Scientist: The target is a WYL domain-containing protein from Prevotellaceae, possibly a single domain of it, with this sequence: MTIEPYCLKVVKRRWYIVARKLTESKNYAFRIYALDRIVAATITEEPFKYDKRFDINKFFEGCCGIMLSDAPVERVVVKSYFYGPDYLRSLPLHASQKELPTNDSSFAMFEYHVKPTFDFYLNLLGQADQLEVISPKHVREEMANLVKHMASYYGD

The starting design is a 63-residue minibinder: MSRREPRRLRIRLAPDPDGPFGERPPEAEDDLYEMAQGLIENGNSDFSKEEIREYLRRIFRRR

The predicted pose of the binder on its target:
Amino acid sequence: MTIEPYCLKVVKRRWYIVARKLTESKNYAFRIYALDRIVAATITEEPFKYDKRFDINKFFEGCCGIMLSDAPVERVVVKSYFYGPDYLRSLPLHASQKELPTNDSSFAMFEYHVKPTFDFYLNLLGQADQLEVISPKHVREEMANLVKHMASYYGD
Amino acid sequence: MSRREPRRLRIRLAPDPDGPFGERPPEAEDDLYEMAQGLIENGNSDFSKEEIREYLRRIFRRR
């Protein structure tokens, strides 16, 4: 296949090319290709011009990895318990992480501005039982559904 | 002015897990590095050339 490389992206130590490709419908689309999946590459003699409308920051706005989504960016608020606050302060779940003030030292609160895709839920689940989604309601409910489904594997 | 004119890249992706992953010609590494250098010089990536070279060596099994 022939692609028009635009930029590089690194997620969890894996490198990706963001490139424009002519689709079967004769429309250009941006695609993401992992470098370690490329087994042959040849620079052609065909030049191209960058699409000036492309903005890498907008393209990945609110994303938690390379998982693209049409979902809107949403403000997600979580409570962090036990050892979670120290973990999150040292290793944020997303670049938008900000700690919210609280009057109670038994937990911390954080906000995120993310698209709530599966990559985001995986990041939350990485905190095990030390994190609770507070808002928005649909994100809290999706997290609850994942946890309930997981619990059913263990006999309840 | 001194930025490289970007060029289209012809690629082949690894097939499913049953395909040959270990048959990467050295020319693919050089062309991927050349492409990545162009991205950096055009201001389209924040990575250093050394970071990219190190990663490409690793995935093409250079030591």

How does it sit?

Colleague: The binder's strand, Leu9 to Leu13, and the loops beside it form backbone hydrogen bonds with target Met1 and Ile3 and along the stretch from target Arg37 to Phe48. Its first helix rests on target Pro5, Ile17 and Ile43, while a loop and its second helix surround target Trp15. All structures and binding effects here are computed, with no experimental test.

Scientist: What does glycine in place of Glu27, in the binder's first helix, do?

Colleague: It is predicted to be neutral. Either residue only grazes target Ala41, so the glutamate has little interface to lose. The baseline, meaning the best design so far, remains the starting one.

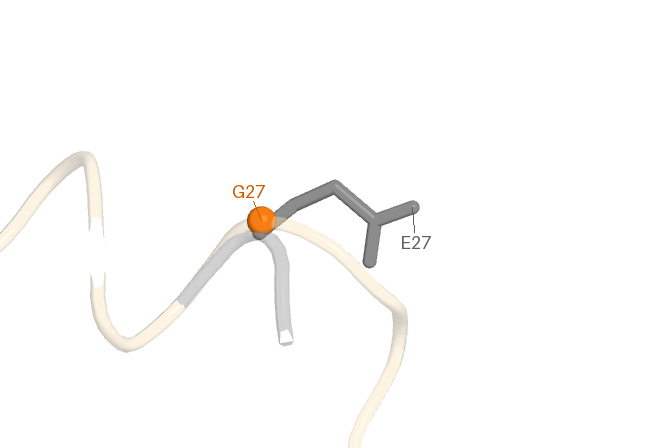
Glycine in place of Glu27, with the old side chain gray and the new orange; target residues, blue in these close-ups, are too distant to appear here. Only one of the repeated predictions is pictured each time, with dashes for its possible hydrogen bonds; the text goes by what most predictions agree on, which may be fewer bonds.

Scientist: And proline in place of Arg10, on the binder's strand?

Colleague: The mutant scores about level with the baseline. Proline keeps the backbone hydrogen bond to target Thr42 and the contact with Thr44, although binder Arg7 and Arg8 lose some contacts. The arginine's charge seems dispensable.

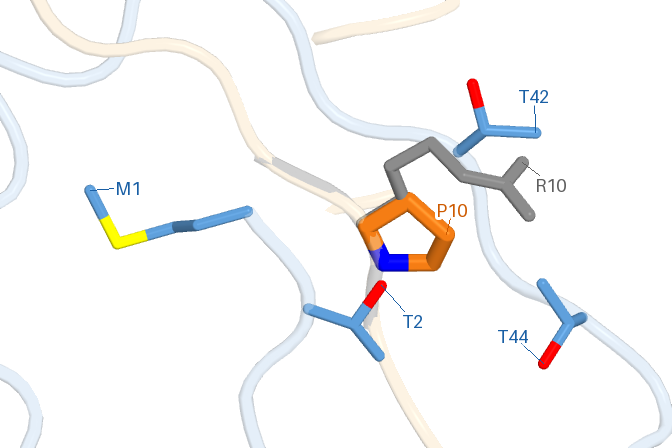
Proline in place of Arg10, near target Thr42 and Thr44.

Scientist: What about tryptophan in place of Phe60, in the second helix?

Colleague: The predicted effect is negligible. Both rings merely brush target Ile38. Binder Asp16 gains a hydrogen bond to target Arg37 and binder Ala28 reaches target Ala41, without evident benefit.

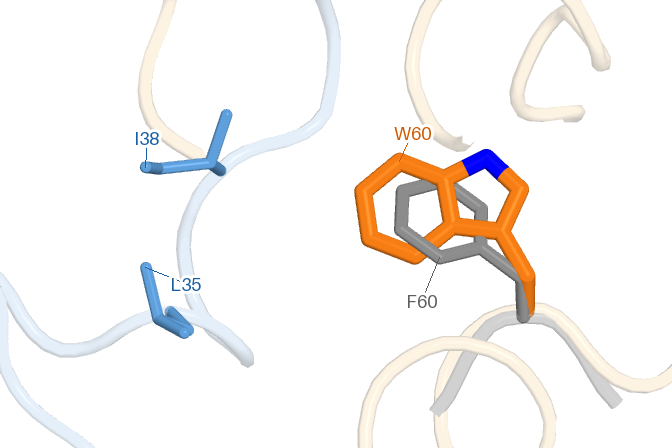
Tryptophan in place of Phe60, near target Leu35 and Ile38.

Scientist: Lysine in place of Arg24, in the loop after the strand?

Colleague: That is computed to be neutral. Arginine hydrogen-bonds to the backbone of target Asp36 and lies against Val39, whereas lysine only skims Asp36 and Ile38. A new bond from binder Tyr55 to the backbone of target Trp15 may compensate.

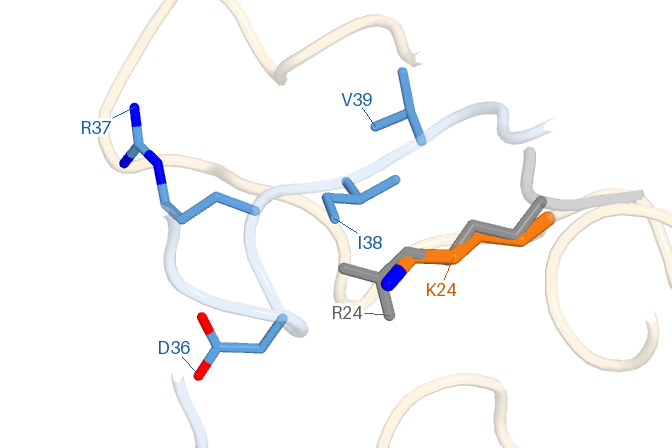
Lysine in place of Arg24, beside target Asp36 through Val39.

Scientist: How does glutamine in place of Arg8, just before the strand, fare?

Colleague: It scores much like the baseline. The salt bridges to target Glu4 and Glu46 disappear, as does contact with Phe48, but the backbone bonds to Thr44 and Glu46 survive. The main chain may matter more here than the charge.

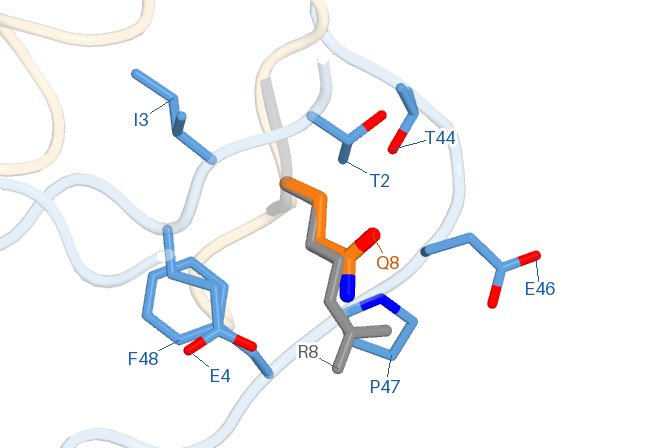
Glutamine in place of Arg8, near target Glu4, Thr44, Glu46 and Phe48.

Scientist: And tryptophan in place of Arg10?

Colleague: The prediction is essentially unchanged. The large ring trades target Thr44 for Met1 and Ala40, while the backbone bond to Thr42 persists.

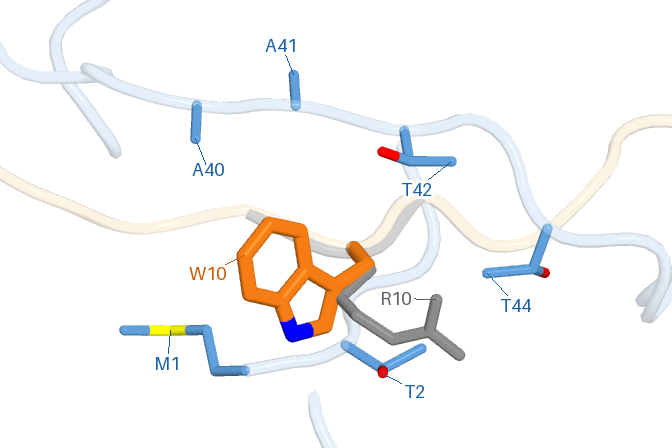
Tryptophan in place of Arg10, among target Met1, Ala40, Thr42 and Thr44.

Scientist: What happens with tryptophan in place of Tyr55, in the second helix?

Colleague: It is predicted to be deleterious and is not kept. Tyrosine touches target Trp15 and Leu35. Tryptophan stays on Trp15 but exchanges Leu35 for Arg14, and binder Glu51 loses its own contact with Trp15. The bulkier ring may disturb how this helix settles there.

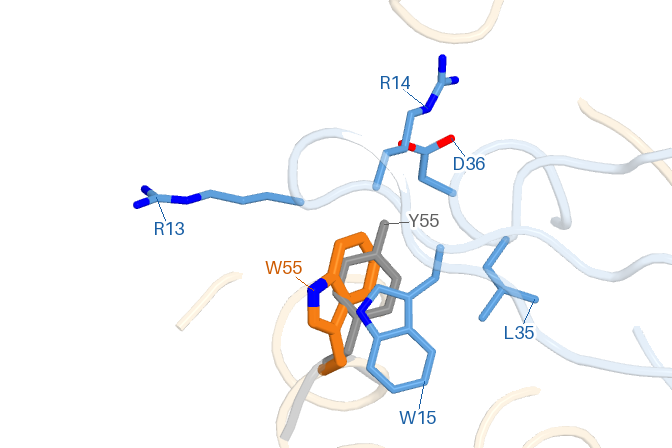
Tryptophan in place of Tyr55, near target Arg14, Trp15 and Leu35.

Scientist: Valine in place of Arg7, in the opening loop?

Colleague: This mutant scores roughly even with the baseline. Arginine stretches across target Ile43, Glu45 and Pro47, while the short valine meets only Glu46. Binder Asn42 also leaves its packing on target Tyr50, yet none of these losses appears costly.

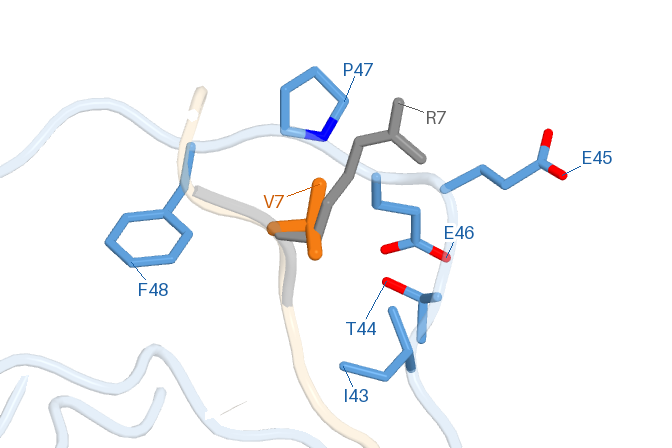
Valine in place of Arg7, beside target Ile43 through Phe48.

Scientist: What about lysine in place of Arg10?

Colleague: It is predicted to be neutral. Contact with target Thr44 goes, and the backbone bond to Thr42 stays. Arginine, proline, tryptophan and lysine all keep that bond, which may explain why such different side chains are tolerated.

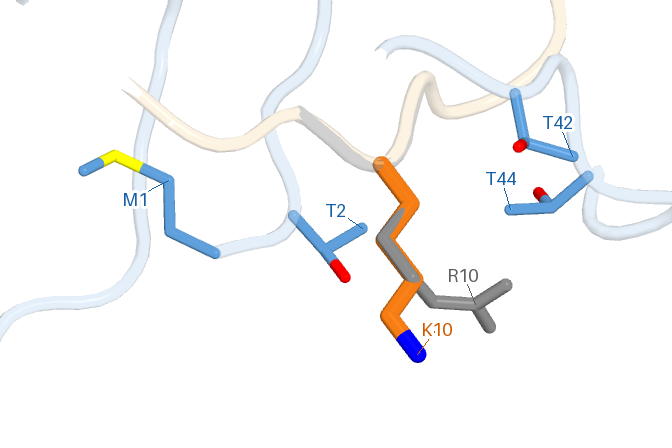
Lysine in place of Arg10, near target Thr42 and Thr44.

Scientist: And methionine in place of Leu9, at the start of the strand?

Colleague: There is little computed change. The side chain shifts from target Ile3 and Pro5 toward Ala41 and Thr42, keeping Ile43 and the backbone bond to Ile3. This largely nonpolar patch seems to accept another hydrophobic shape.

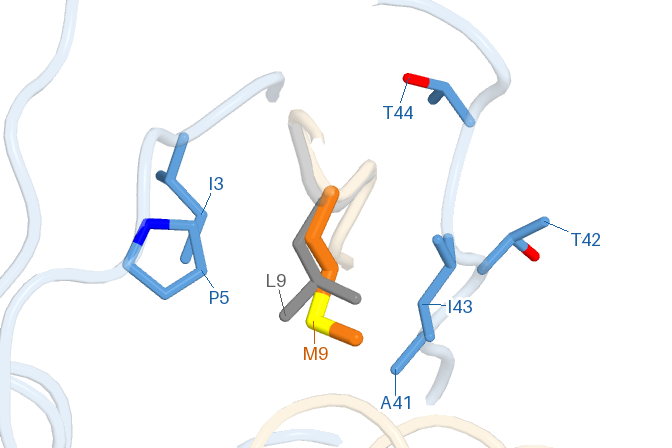
Methionine in place of Leu9, near target Ile3, Pro5 and Ala41 through Ile43.

Scientist: How about leucine in place of Met35, in the first helix?

Colleague: The mutant scores below the baseline and is dropped. Both residues rest on target Pro5 and Ile17, so the direct contacts don't explain it. Branched leucine may fit less easily than flexible methionine: binder Leu9 loses target Pro5, and binder Asp31 slips from target Thr42 toward Ala41, losing its hydrogen bond to Ile43.

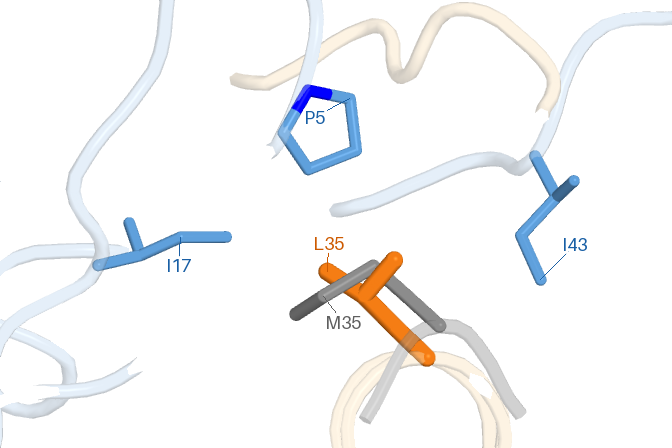
Leucine in place of Met35, near target Pro5, Ile17 and Ile43.

Scientist: What does proline in place of Gly22 do, in the loop after the strand?

Colleague: The predicted effect is positive, and this mutant becomes the baseline. Glycine has no lasting target contact, whereas proline's ring lies against target Val39. A hydrogen bond to target Arg37 also passes from binder Ala14 to Asp16. Proline plausibly helps by covering a nonpolar side chain while stiffening the loop.

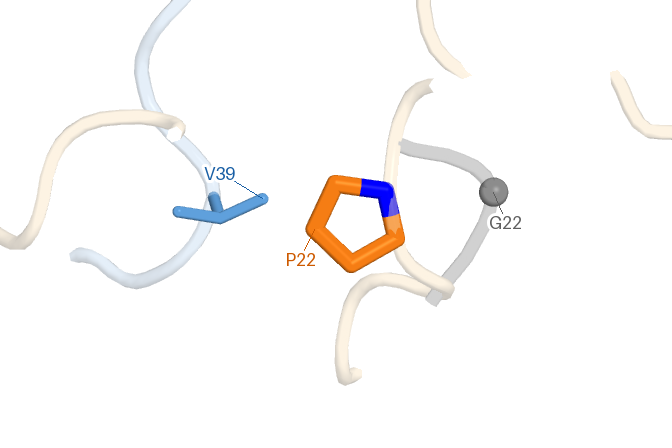
Proline in place of Gly22, near target Val39, with the old binder laid onto the new pose.

Scientist: With Pro22 carried forward, what about valine in place of Leu9?

Colleague: It scores about the same, so leucine stays. Valine keeps target Pro5, Ile43 and the backbone bond to Ile3, but its shorter side chain no longer reaches Ile3 or Thr42. As with methionine, hydrophobic character seems to count more than exact shape.

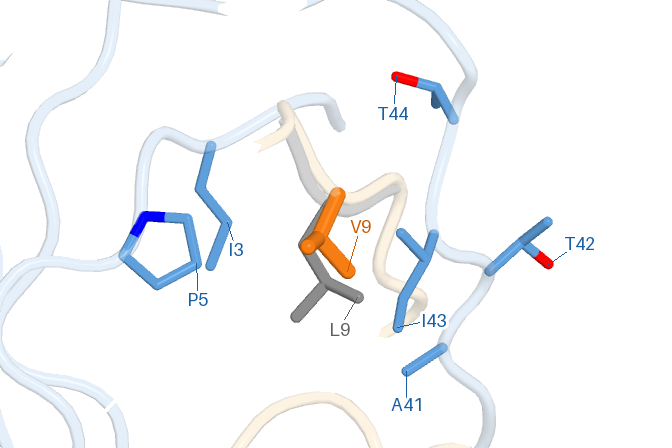
Valine in place of Leu9, near target Ile3, Pro5, Thr42 and Ile43.

Scientist: Alanine in place of Asp31, in the first helix?

Colleague: That edit is computed to be neutral. Aspartate touches target Thr42 and Ile43 and hydrogen-bonds to the Ile43 backbone, while alanine simply sits against Ala41 and Thr42. That bond looks expendable, so its loss is unlikely by itself to explain the Leu35 mutant's result.

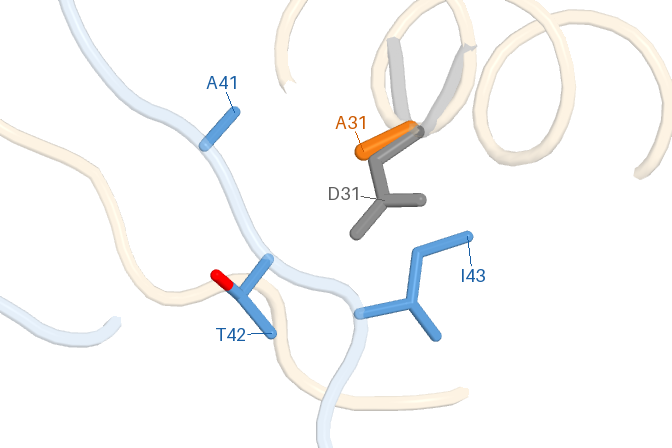
Alanine in place of Asp31, beside target Ala41, Thr42 and Ile43.

Scientist: And tyrosine in place of Asn44, in the loop between the helices?

Colleague: It is computed to be favorable and joins Pro22 in the baseline. Asparagine touches target Tyr50 and hydrogen-bonds to it and to the backbone of Tyr6. Tyrosine gives up both bonds but still lies against Tyr50, where a broad aromatic face may serve better. Other shifts cloud that reading: binder Arg8 gains a bond to target Tyr28, while binder Ile52 and Tyr55 lose target Leu8 and Leu35, respectively.

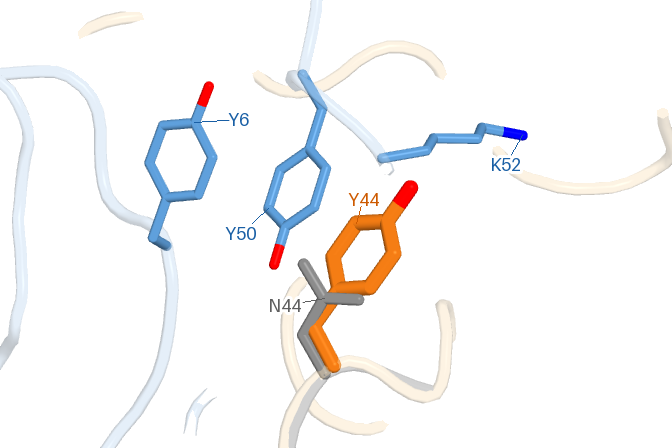
Tyrosine in place of Asn44, near target Tyr6, Tyr50 and Lys52.

Scientist: What about glutamate in place of Pro25, in the loop before the first helix?

Colleague: The predicted effect is negative, so proline stays. Proline hardly meets target Val39, while glutamate forms a backbone hydrogen bond with it. The contacts don't account for the decline; perhaps the loop depends on proline's rigidity.

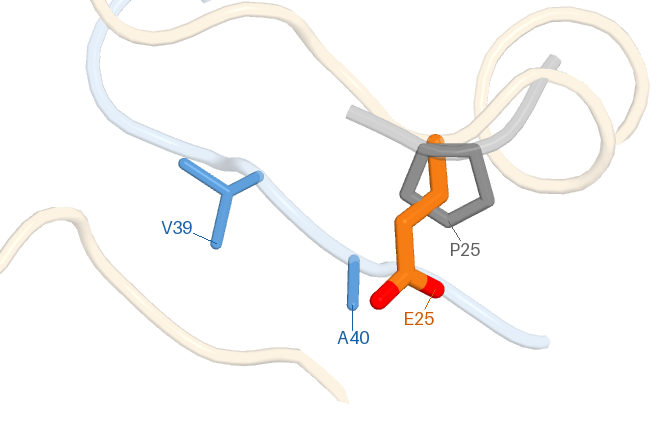
Glutamate in place of Pro25, near target Val39 and Ala40.

Scientist: And tyrosine in place of Phe47, in the loop between the helices?

Colleague: The mutant scores on a par with the baseline and is not adopted. The ring keeps target Leu8, Val10 and Trp15, adding contact with Lys9 and a hydrogen bond to the Val10 backbone. The cost of taking a hydroxyl out of water may offset that bond.

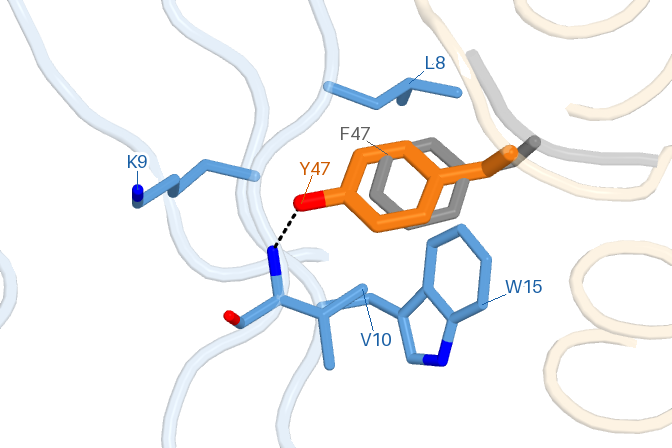
Tyrosine in place of Phe47, among target Leu8, Lys9, Val10 and Trp15.

Scientist: Which design comes out best overall?

Colleague: The one with proline in place of Gly22 and tyrosine in place of Asn44. It scores far above the starting design, with a confidently predicted interface: MSRREPRRLRIRLAPDPDGPFPERPPEAEDDLYEMAQGLIENGYSDFSKEEIREYLRRIFRRR

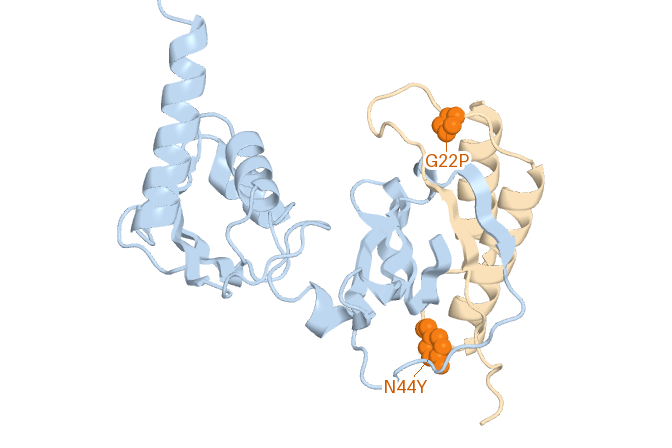
The final complex, with the target pale blue, the binder pale orange and the changed side chains as orange spheres.

Scientist: So what does this target want from a binder?

Colleague: The predictions favor a strand anchored by backbone hydrogen bonds, with hydrophobic side chains at binder positions 9, 11 and 13 covering target Met1, Ile3, Tyr33 and Ile38, though the last two positions go unvaried. They favor methionine at binder position 35 against target Pro5 and Ile17, and phenylalanine or tyrosine at 47 with tyrosine at 55 around target Trp15. The computed gains come from binder Pro22 on target Val39 and binder Tyr44 on target Tyr50.

The binder's arginines at 7, 8, 10 and 24 each look replaceable, and an added hydrogen bond is no guarantee of a better prediction. The edits to avoid, on these predictions, are leucine in place of Met35, tryptophan in place of Tyr55 and glutamate in place of Pro25.